Client: The target is a bacterial HTH lysR-type domain-containing protein, with this sequence: MNKKLHIRSKIWIEDNRDRVVFGQGRLKILESIERNGSISAAARELRMSYRGVWGKIKATEERLGKKLLSRNVGGSSGGGSSGGGSSLTPFAMEIMKQFYRLRHDIQKDADTIFADLFSTHTKPDTFYNHKPGGGCNTLSGYSWCAR

The starting minibinder is: MTEEEKTILYMIETYADDLQAKFPDQAQEIKSLKKDLIEGTLTPKQILKKIDDTEQVVAELELKKKNN

Here is the predicted structure of the unmutated complex.
Amino acid sequence: MNKKLHIRSKIWIEDNRDRVVFGQGRLKILESIERNGSISAAARELRMSYRGVWGKIKATEERLGKKLLSRNVGGSSGGGSSGGGSSLTPFAMEIMKQFYRLRHDIQKDADTIFADLFSTHTKPDTFYNHKPGGGCNTLSGYSWCAR
Amino acid sequence: MTEEEKTILYMIETYADDLQAKFPDQAQEIKSLKKDLIEGTLTPKQILKKIDDTEQVVAELELKKKNN
Repeated sequence: MNKKLHIRSKIWIEDNRDRVVFGQGRLKILESIERNGSISAAARELRMSYRGVWGKIKATEERLGKKLLSRNVGGSSGGGSSGGGSSLTPFAMEIMKQFYRLRHDIQKDADTIFADLFSTHTKPDTFYNHKPGGGCNTLSGYSWCAR
Repeated sequence: MTEEEKTILYMIETYADDLQAKFPDQAQEIKSLKKDLIEGTLTPKQILKKIDDTEQVVAELELKKKNN
């Protein structure tokens, strides 16, 4: 009763061949590149090898078919963060925003499910085999009704 | 040129660009690896090792700046 528990979640996105496309690790890499303006500086900040960071970025670009970084050849790009050799593309900024929201919304749903499953439930007024409003139906009474 | 060599050339160019502003000497050393790869003077594995070694030097240089 006096102990408060909460659920945590970890998510990542895979392609149709079960290869990781995006997740917390790639998110942290892109955040670091945006702060530092280069893959090399991001790798040092994250204490990762340059080749490792470069490879993860290129693998995601290949798996999505879109660029995450643009190079700052001879000067800053017109649309990116400032800094040296690399800036985030609009696509990279979009996927980061979408991933933040996805992570938030899934965690929120997980919090609701956790509270429901790991709290004391009142008994339903009727036998649960069908009744809406609780009982043996899962978190979604509609799933019972649908079949 | 093989797909592996094309990938390494792209990595060389990206890395040199990353270094140019703060580590121009190291950037120049990395740029020279393009010629070494094209001419076959160094293998892809040797190129990658030189990139790793340069990152170690750069990391040490940054630590010295922080500590003084």

Consultant: All the structures and binding outcomes here are computed predictions rather than measurements.

Client: What happens with L19F, E55L and E62A in the binder?

Consultant: Predicted binding is greatly reduced, and the variant has no reliable pose. In the parent, binder E55 and E62, on helix 3, both form salt bridges with target R44, while L19, on helix 1, only grazes the target. Removing both acids may be costly, but the three effects cannot be separated.

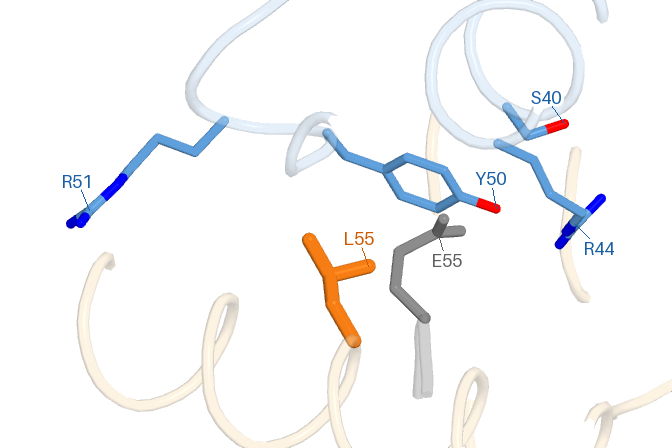
Binder E55L beside target S40, R44, Y50 and R51, with the old side chain gray, the new one orange and target residues blue. Dashes in these pictures mark polar contacts in a single prediction; the text counts only contacts that most of the models share.

Client: And L48E, I51V and E55R?

Consultant: Again predicted binding is greatly reduced, with no dependable placement. On helix 3 of the parent, L48 rests against target R51 and I51 brushes target Y50. An arginine at binder 55 could be repelled by target R44, though it is only one suspect.

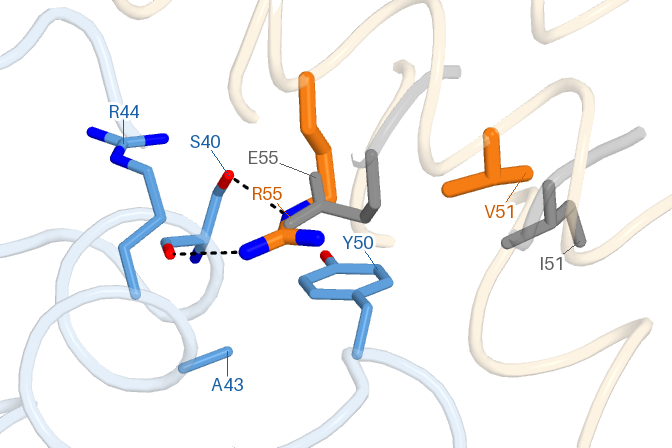
Binder E55R and I51V with target S40, A43, R44 and Y50.

Client: How about Y15F, L48D and V58D?

Consultant: They reduce predicted binding and leave the pose uncertain. The parent's Y15, on helix 1, lies against target S40 and Y50, while L48 and V58 lean on target R51 and R44. Aspartates might seem suited to those arginines, but offer less nonpolar surface for packing.

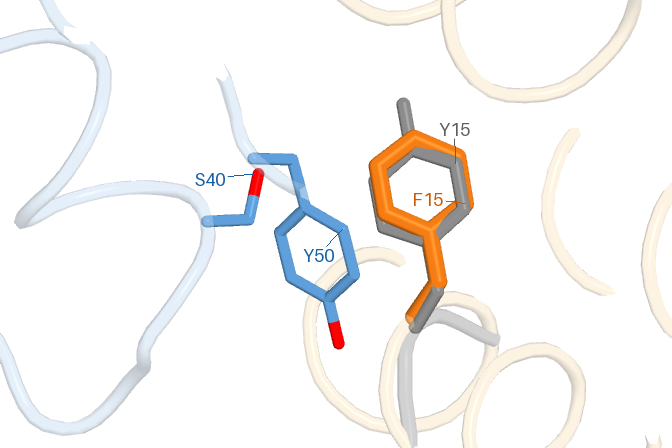
Binder Y15F, overlaid on the parent's pose, with target S40 and Y50.

Client: What does Y15F do alone?

Consultant: Predicted binding is essentially unchanged, so the parent stays. Phenylalanine keeps the same packing and the hydrogen bond from its backbone to target Y50, suggesting that the hydroxyl is dispensable and that the previous loss involved one or both aspartates. Binder E55 trades its bonds with target S40 and R44 for one to the Y50 backbone.

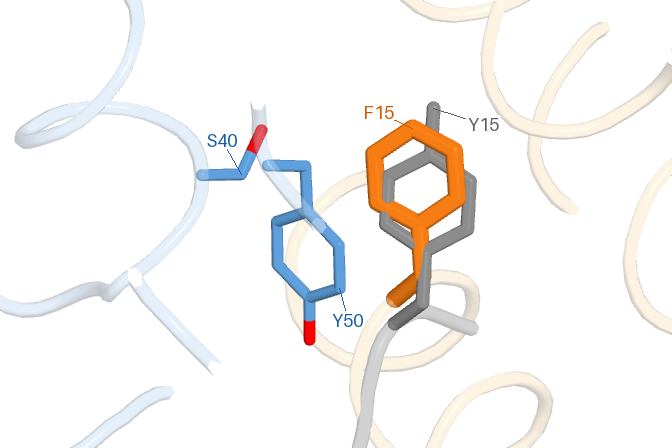
Binder Y15F next to target S40 and Y50.

Client: What about T14D, on helix 1?

Consultant: Predicted binding is greatly improved, and this variant becomes the parent. The threonine only packed against target W54. Aspartate keeps that contact, hydrogen-bonds to W54 and forms salt bridges with target K58 and R71. A short acid apparently suits this basic pocket, outweighing binder Y10's lost contact with K58.

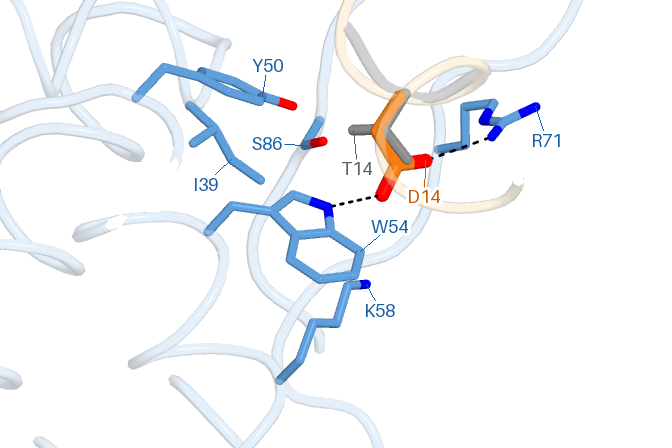
Binder T14D among target I39, Y50, W54, K58, R71 and S86.

Client: And A21K, further along that helix?

Consultant: It leaves predicted binding about the same. Alanine skims target S82 and G83, and lysine only G83, so the longer side chain finds no real partner and is not kept.

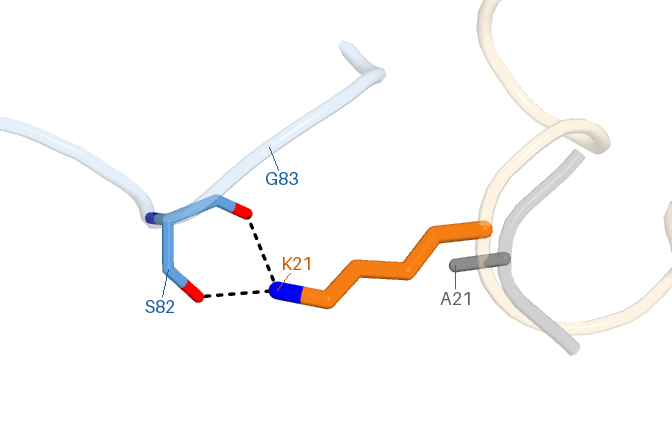
Binder A21K near target S82 and G83.

Client: What comes of D52Y, on helix 3?

Consultant: Predicted binding is effectively unchanged, and the parent stands. The aspartate's salt bridge to target R51 disappears, and tyrosine makes no lasting contact. Binder E55 also shifts from target R44 toward S49 and the Y50 backbone. Neither salt bridge looks essential.

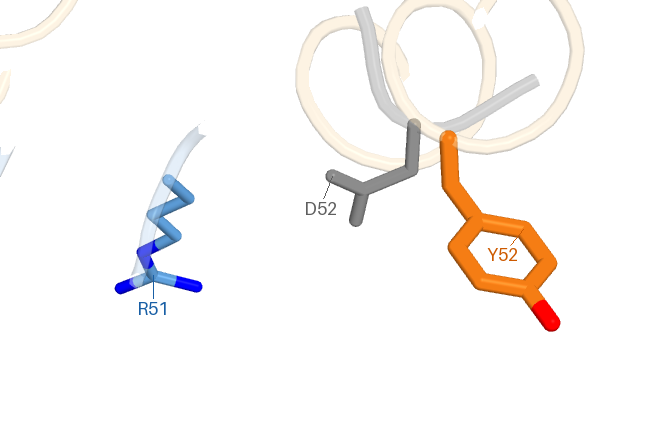
Binder D52Y with target R51.

Client: How do E13D, L19Y and E55K fare?

Consultant: Predicted binding is sharply reduced, and no trustworthy pose emerges. The parent's E13, on helix 1, has no stable contact and L19 hardly reaches target S40, but E55 pairs with target R44. That makes the charge reversal the likeliest cause, though it is not isolated here.

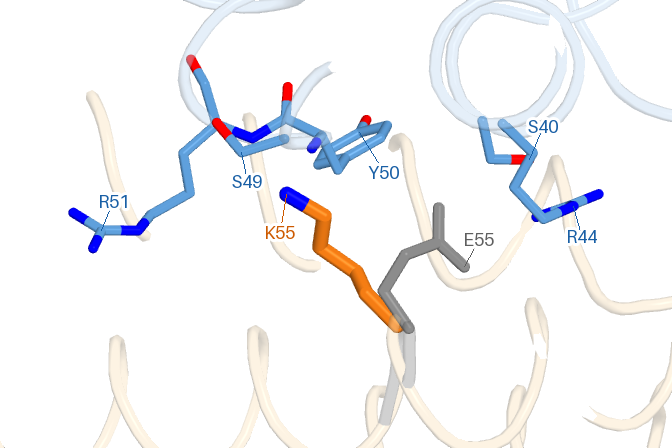
Binder E55K, overlaid on the parent's pose, with target S40, R44, S49, Y50 and R51.

Client: What about L48W?

Consultant: This reduces predicted binding. Tryptophan packs against target R51 as leucine did, while binder D52 loses its salt bridge there and E55 its packing on target R44. D52Y lost those without penalty, so the contacts do not really explain the drop.

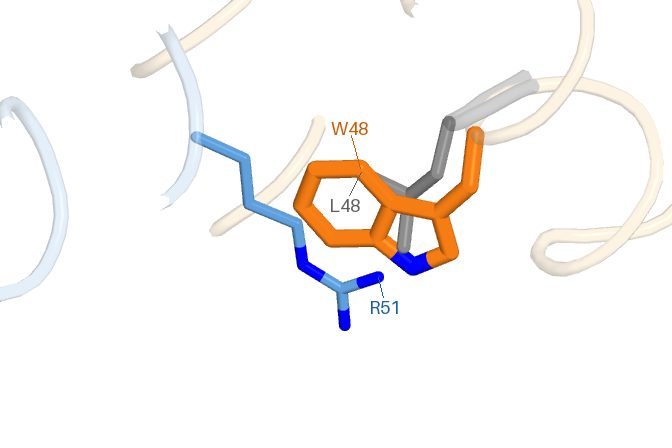
Binder L48W beside target R51.

Client: And E13M, L48A and E62K?

Consultant: Together they greatly reduce predicted binding, leaving no credible pose. Alanine shortens the side chain that lay against target R51, and lysine puts a positive charge where the parent's E62 paired with target R44. Either could hurt, and E13M cannot be cleared.

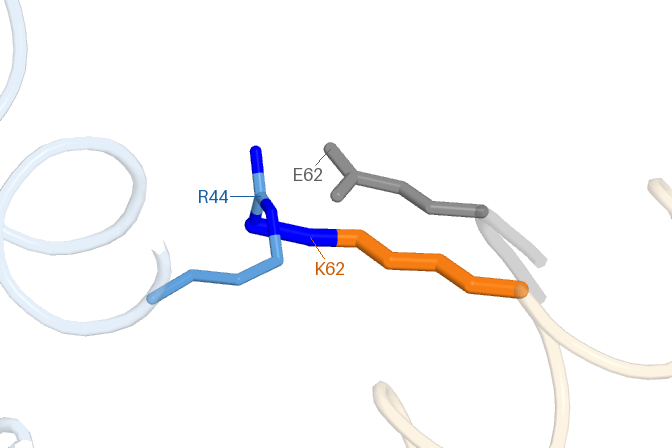
Binder E62K with target R44.

Client: What does E55Y do?

Consultant: Predicted binding is greatly reduced. Tyrosine gives up the salt bridge with target R44 but packs against target A43, R44 and Y50 and hydrogen-bonds to the R44 and M48 backbones. However, the binder shifts, and its D14 loses its bonds to target W54 and K58. Accommodating the ring seems to cost better contacts elsewhere.

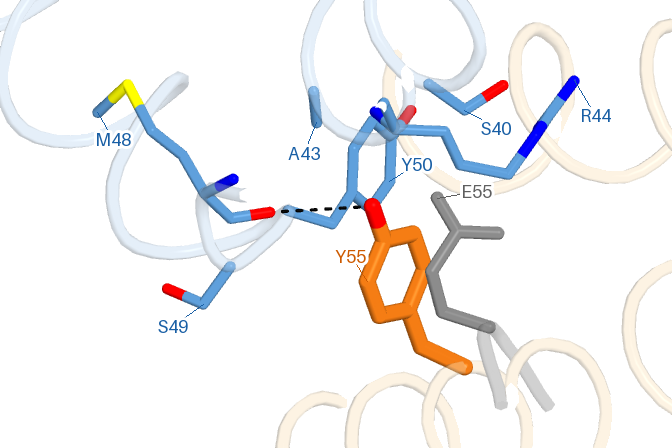
Binder E55Y among target S40, A43, R44, M48, S49 and Y50.

Client: And L19Q?

Consultant: Predicted binding is reduced. Glutamine hydrogen-bonds to target S40, which leucine only brushed, but binder V58 and E62 no longer pack against target R44. The new bond may not repay that loosening of helix 3.

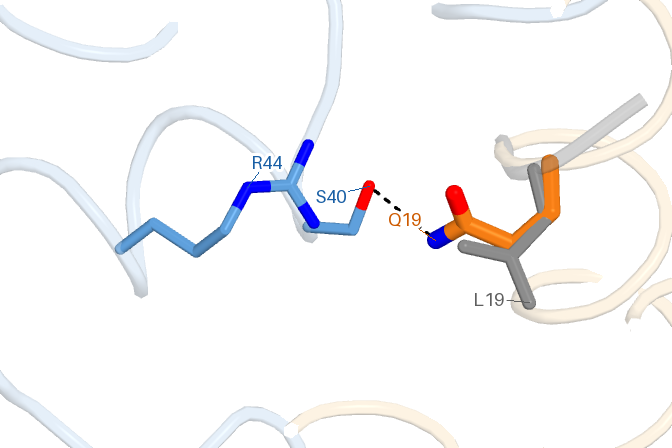
Binder L19Q with target S40 and R44.

Client: What happens with D14N, Y15V and E62D?

Consultant: The result is greatly reduced predicted binding. Binder N14 touches target W54 and R71 but lacks the aspartate's hydrogen bond and salt bridges. V15 retains only packing on target Y50, and D62 keeps the salt bridge to target R44 without the packing. Each loses something, so the blame cannot be assigned.

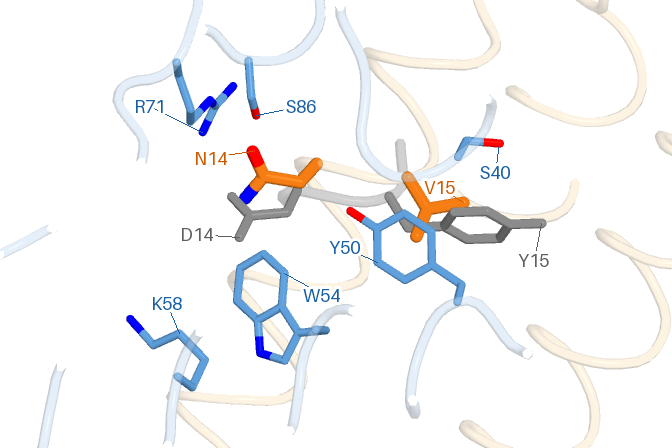
Binder D14N and Y15V with target S40, Y50, W54, K58, R71 and S86.

Client: How about Y15F, K22E and D52Q?

Consultant: Predicted binding is improved, making this the new parent. Binder F15 keeps the tyrosine's contacts, position 22 on helix 1 has no persistent contact before or after, and Q52 drops the salt bridge to target R51. Binder E55 moves from target R44 to S49 and Y50. Similar changes were neutral earlier, so the contacts leave the gain unexplained. K22E might help by making the binder more negative against a basic surface, but it is never tested alone.

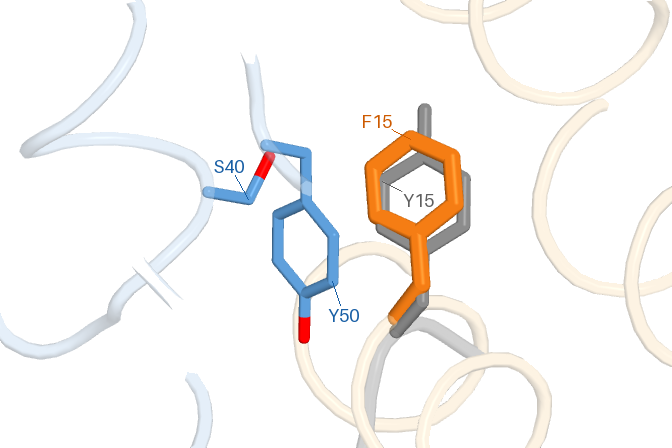
Binder Y15F beside target S40 and Y50.

Client: And T7E, D14E and D18K, all on helix 1?

Consultant: They greatly reduce predicted binding, with no convincing pose. The parent's T7 and D14 sit against target W54, while D18 hydrogen-bonds to the backbone of target I39 and S40 and pairs with target R71. Lysine cannot accept such bonds, and glutamate may be too long for position 14, but the effects are entangled.

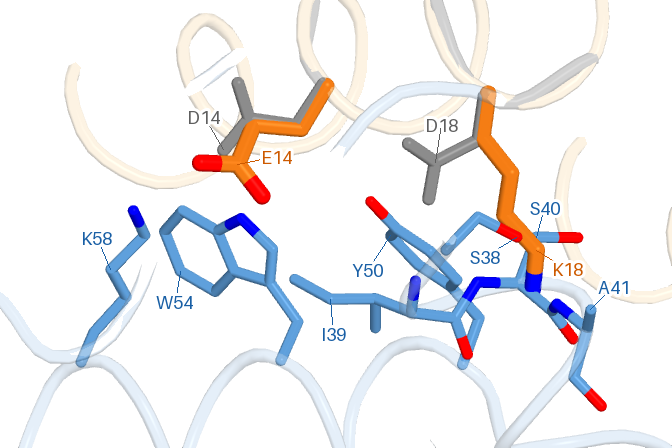
Binder D18K and D14E, overlaid on the parent's pose, with target S38, I39, S40, A41, Y50, W54 and K58.

Client: What about D18Q by itself?

Consultant: Predicted binding is greatly reduced, and the pose becomes unreliable. Glutamine is longer and neutral, so it probably cannot replace a compact carboxylate that both accepts hydrogen bonds from the target backbone and pairs with target R71.

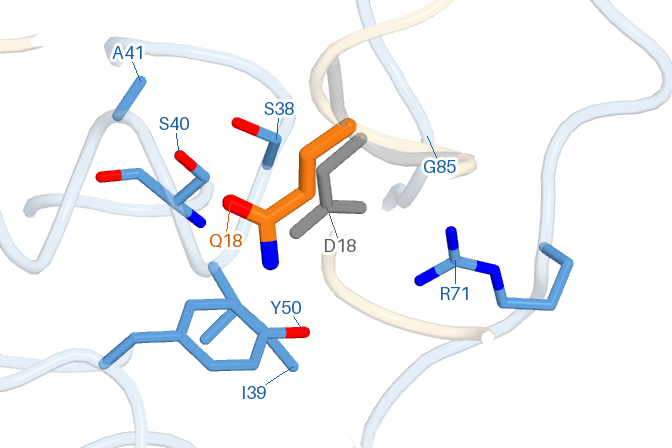
Binder D18Q, overlaid on the parent's pose, with target S38, I39, S40, A41, Y50, R71 and G85.

Client: And E55K by itself?

Consultant: It too greatly reduces predicted binding, without a settled pose. The parent's E55 packs against target S49 and Y50 and hydrogen-bonds to the Y50 backbone. Lysine cannot accept that bond and brings positive charge near target R51. Since every replacement tried here fares badly, glutamate's shape and charge probably both matter.

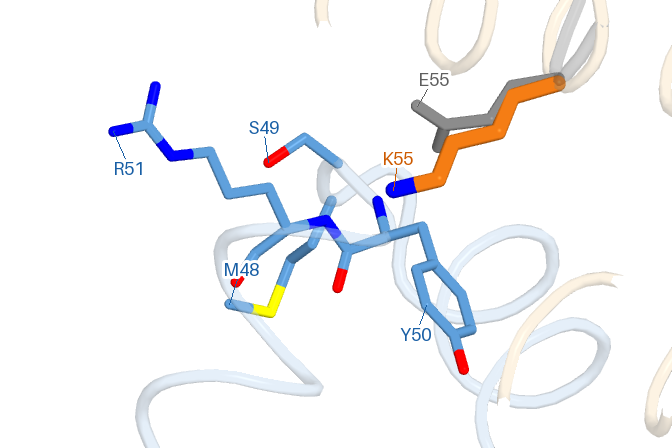
Binder E55K, overlaid on the parent's pose, with target M48, S49, Y50 and R51.

Client: Which design is best overall?

Consultant: The one carrying T14D, Y15F, K22E and D52Q, whose interface is confidently modelled and whose predicted binding is greatly improved over the start: MTEEEKTILYMIEDFADDLQAEFPDQAQEIKSLKKDLIEGTLTPKQILKKIQDTEQVVAELELKKKNN

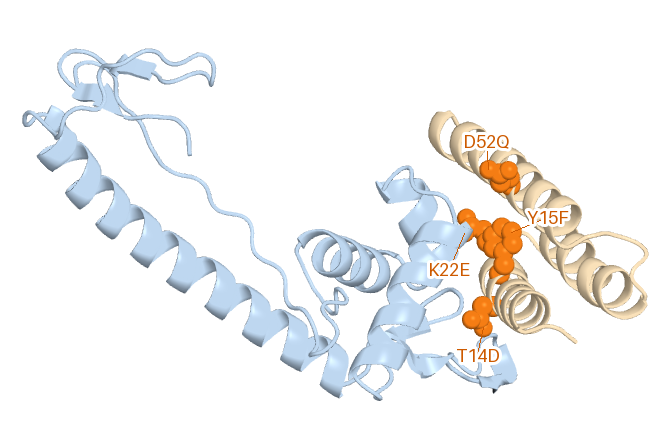
The whole final complex, with the target pale blue, the binder pale orange and the side chains that differ from the start as orange spheres.

Client: What does this target want from a binder?

Consultant: The predictions favor precisely placed acids around a packed center. On binder helix 1, that means aspartate at 14 for target W54 and K58, aspartate at 18 for the target I39 and S40 backbone and R71, and an aromatic ring at 15 against target Y50. Binder T7, Y10 and M11 cover target W54, and D17 also pairs with target R71.

On binder helix 3, they favor glutamate at 55, with L48 against target R51 and V58 and E62 against target R44, although 58 and 62 are never changed alone. Binder positions 21 and 52 look tolerant. Avoid lysine or tyrosine at 55, glutamine at 18 or 19, and tryptophan at 48, and be wary of new contacts that displace existing ones.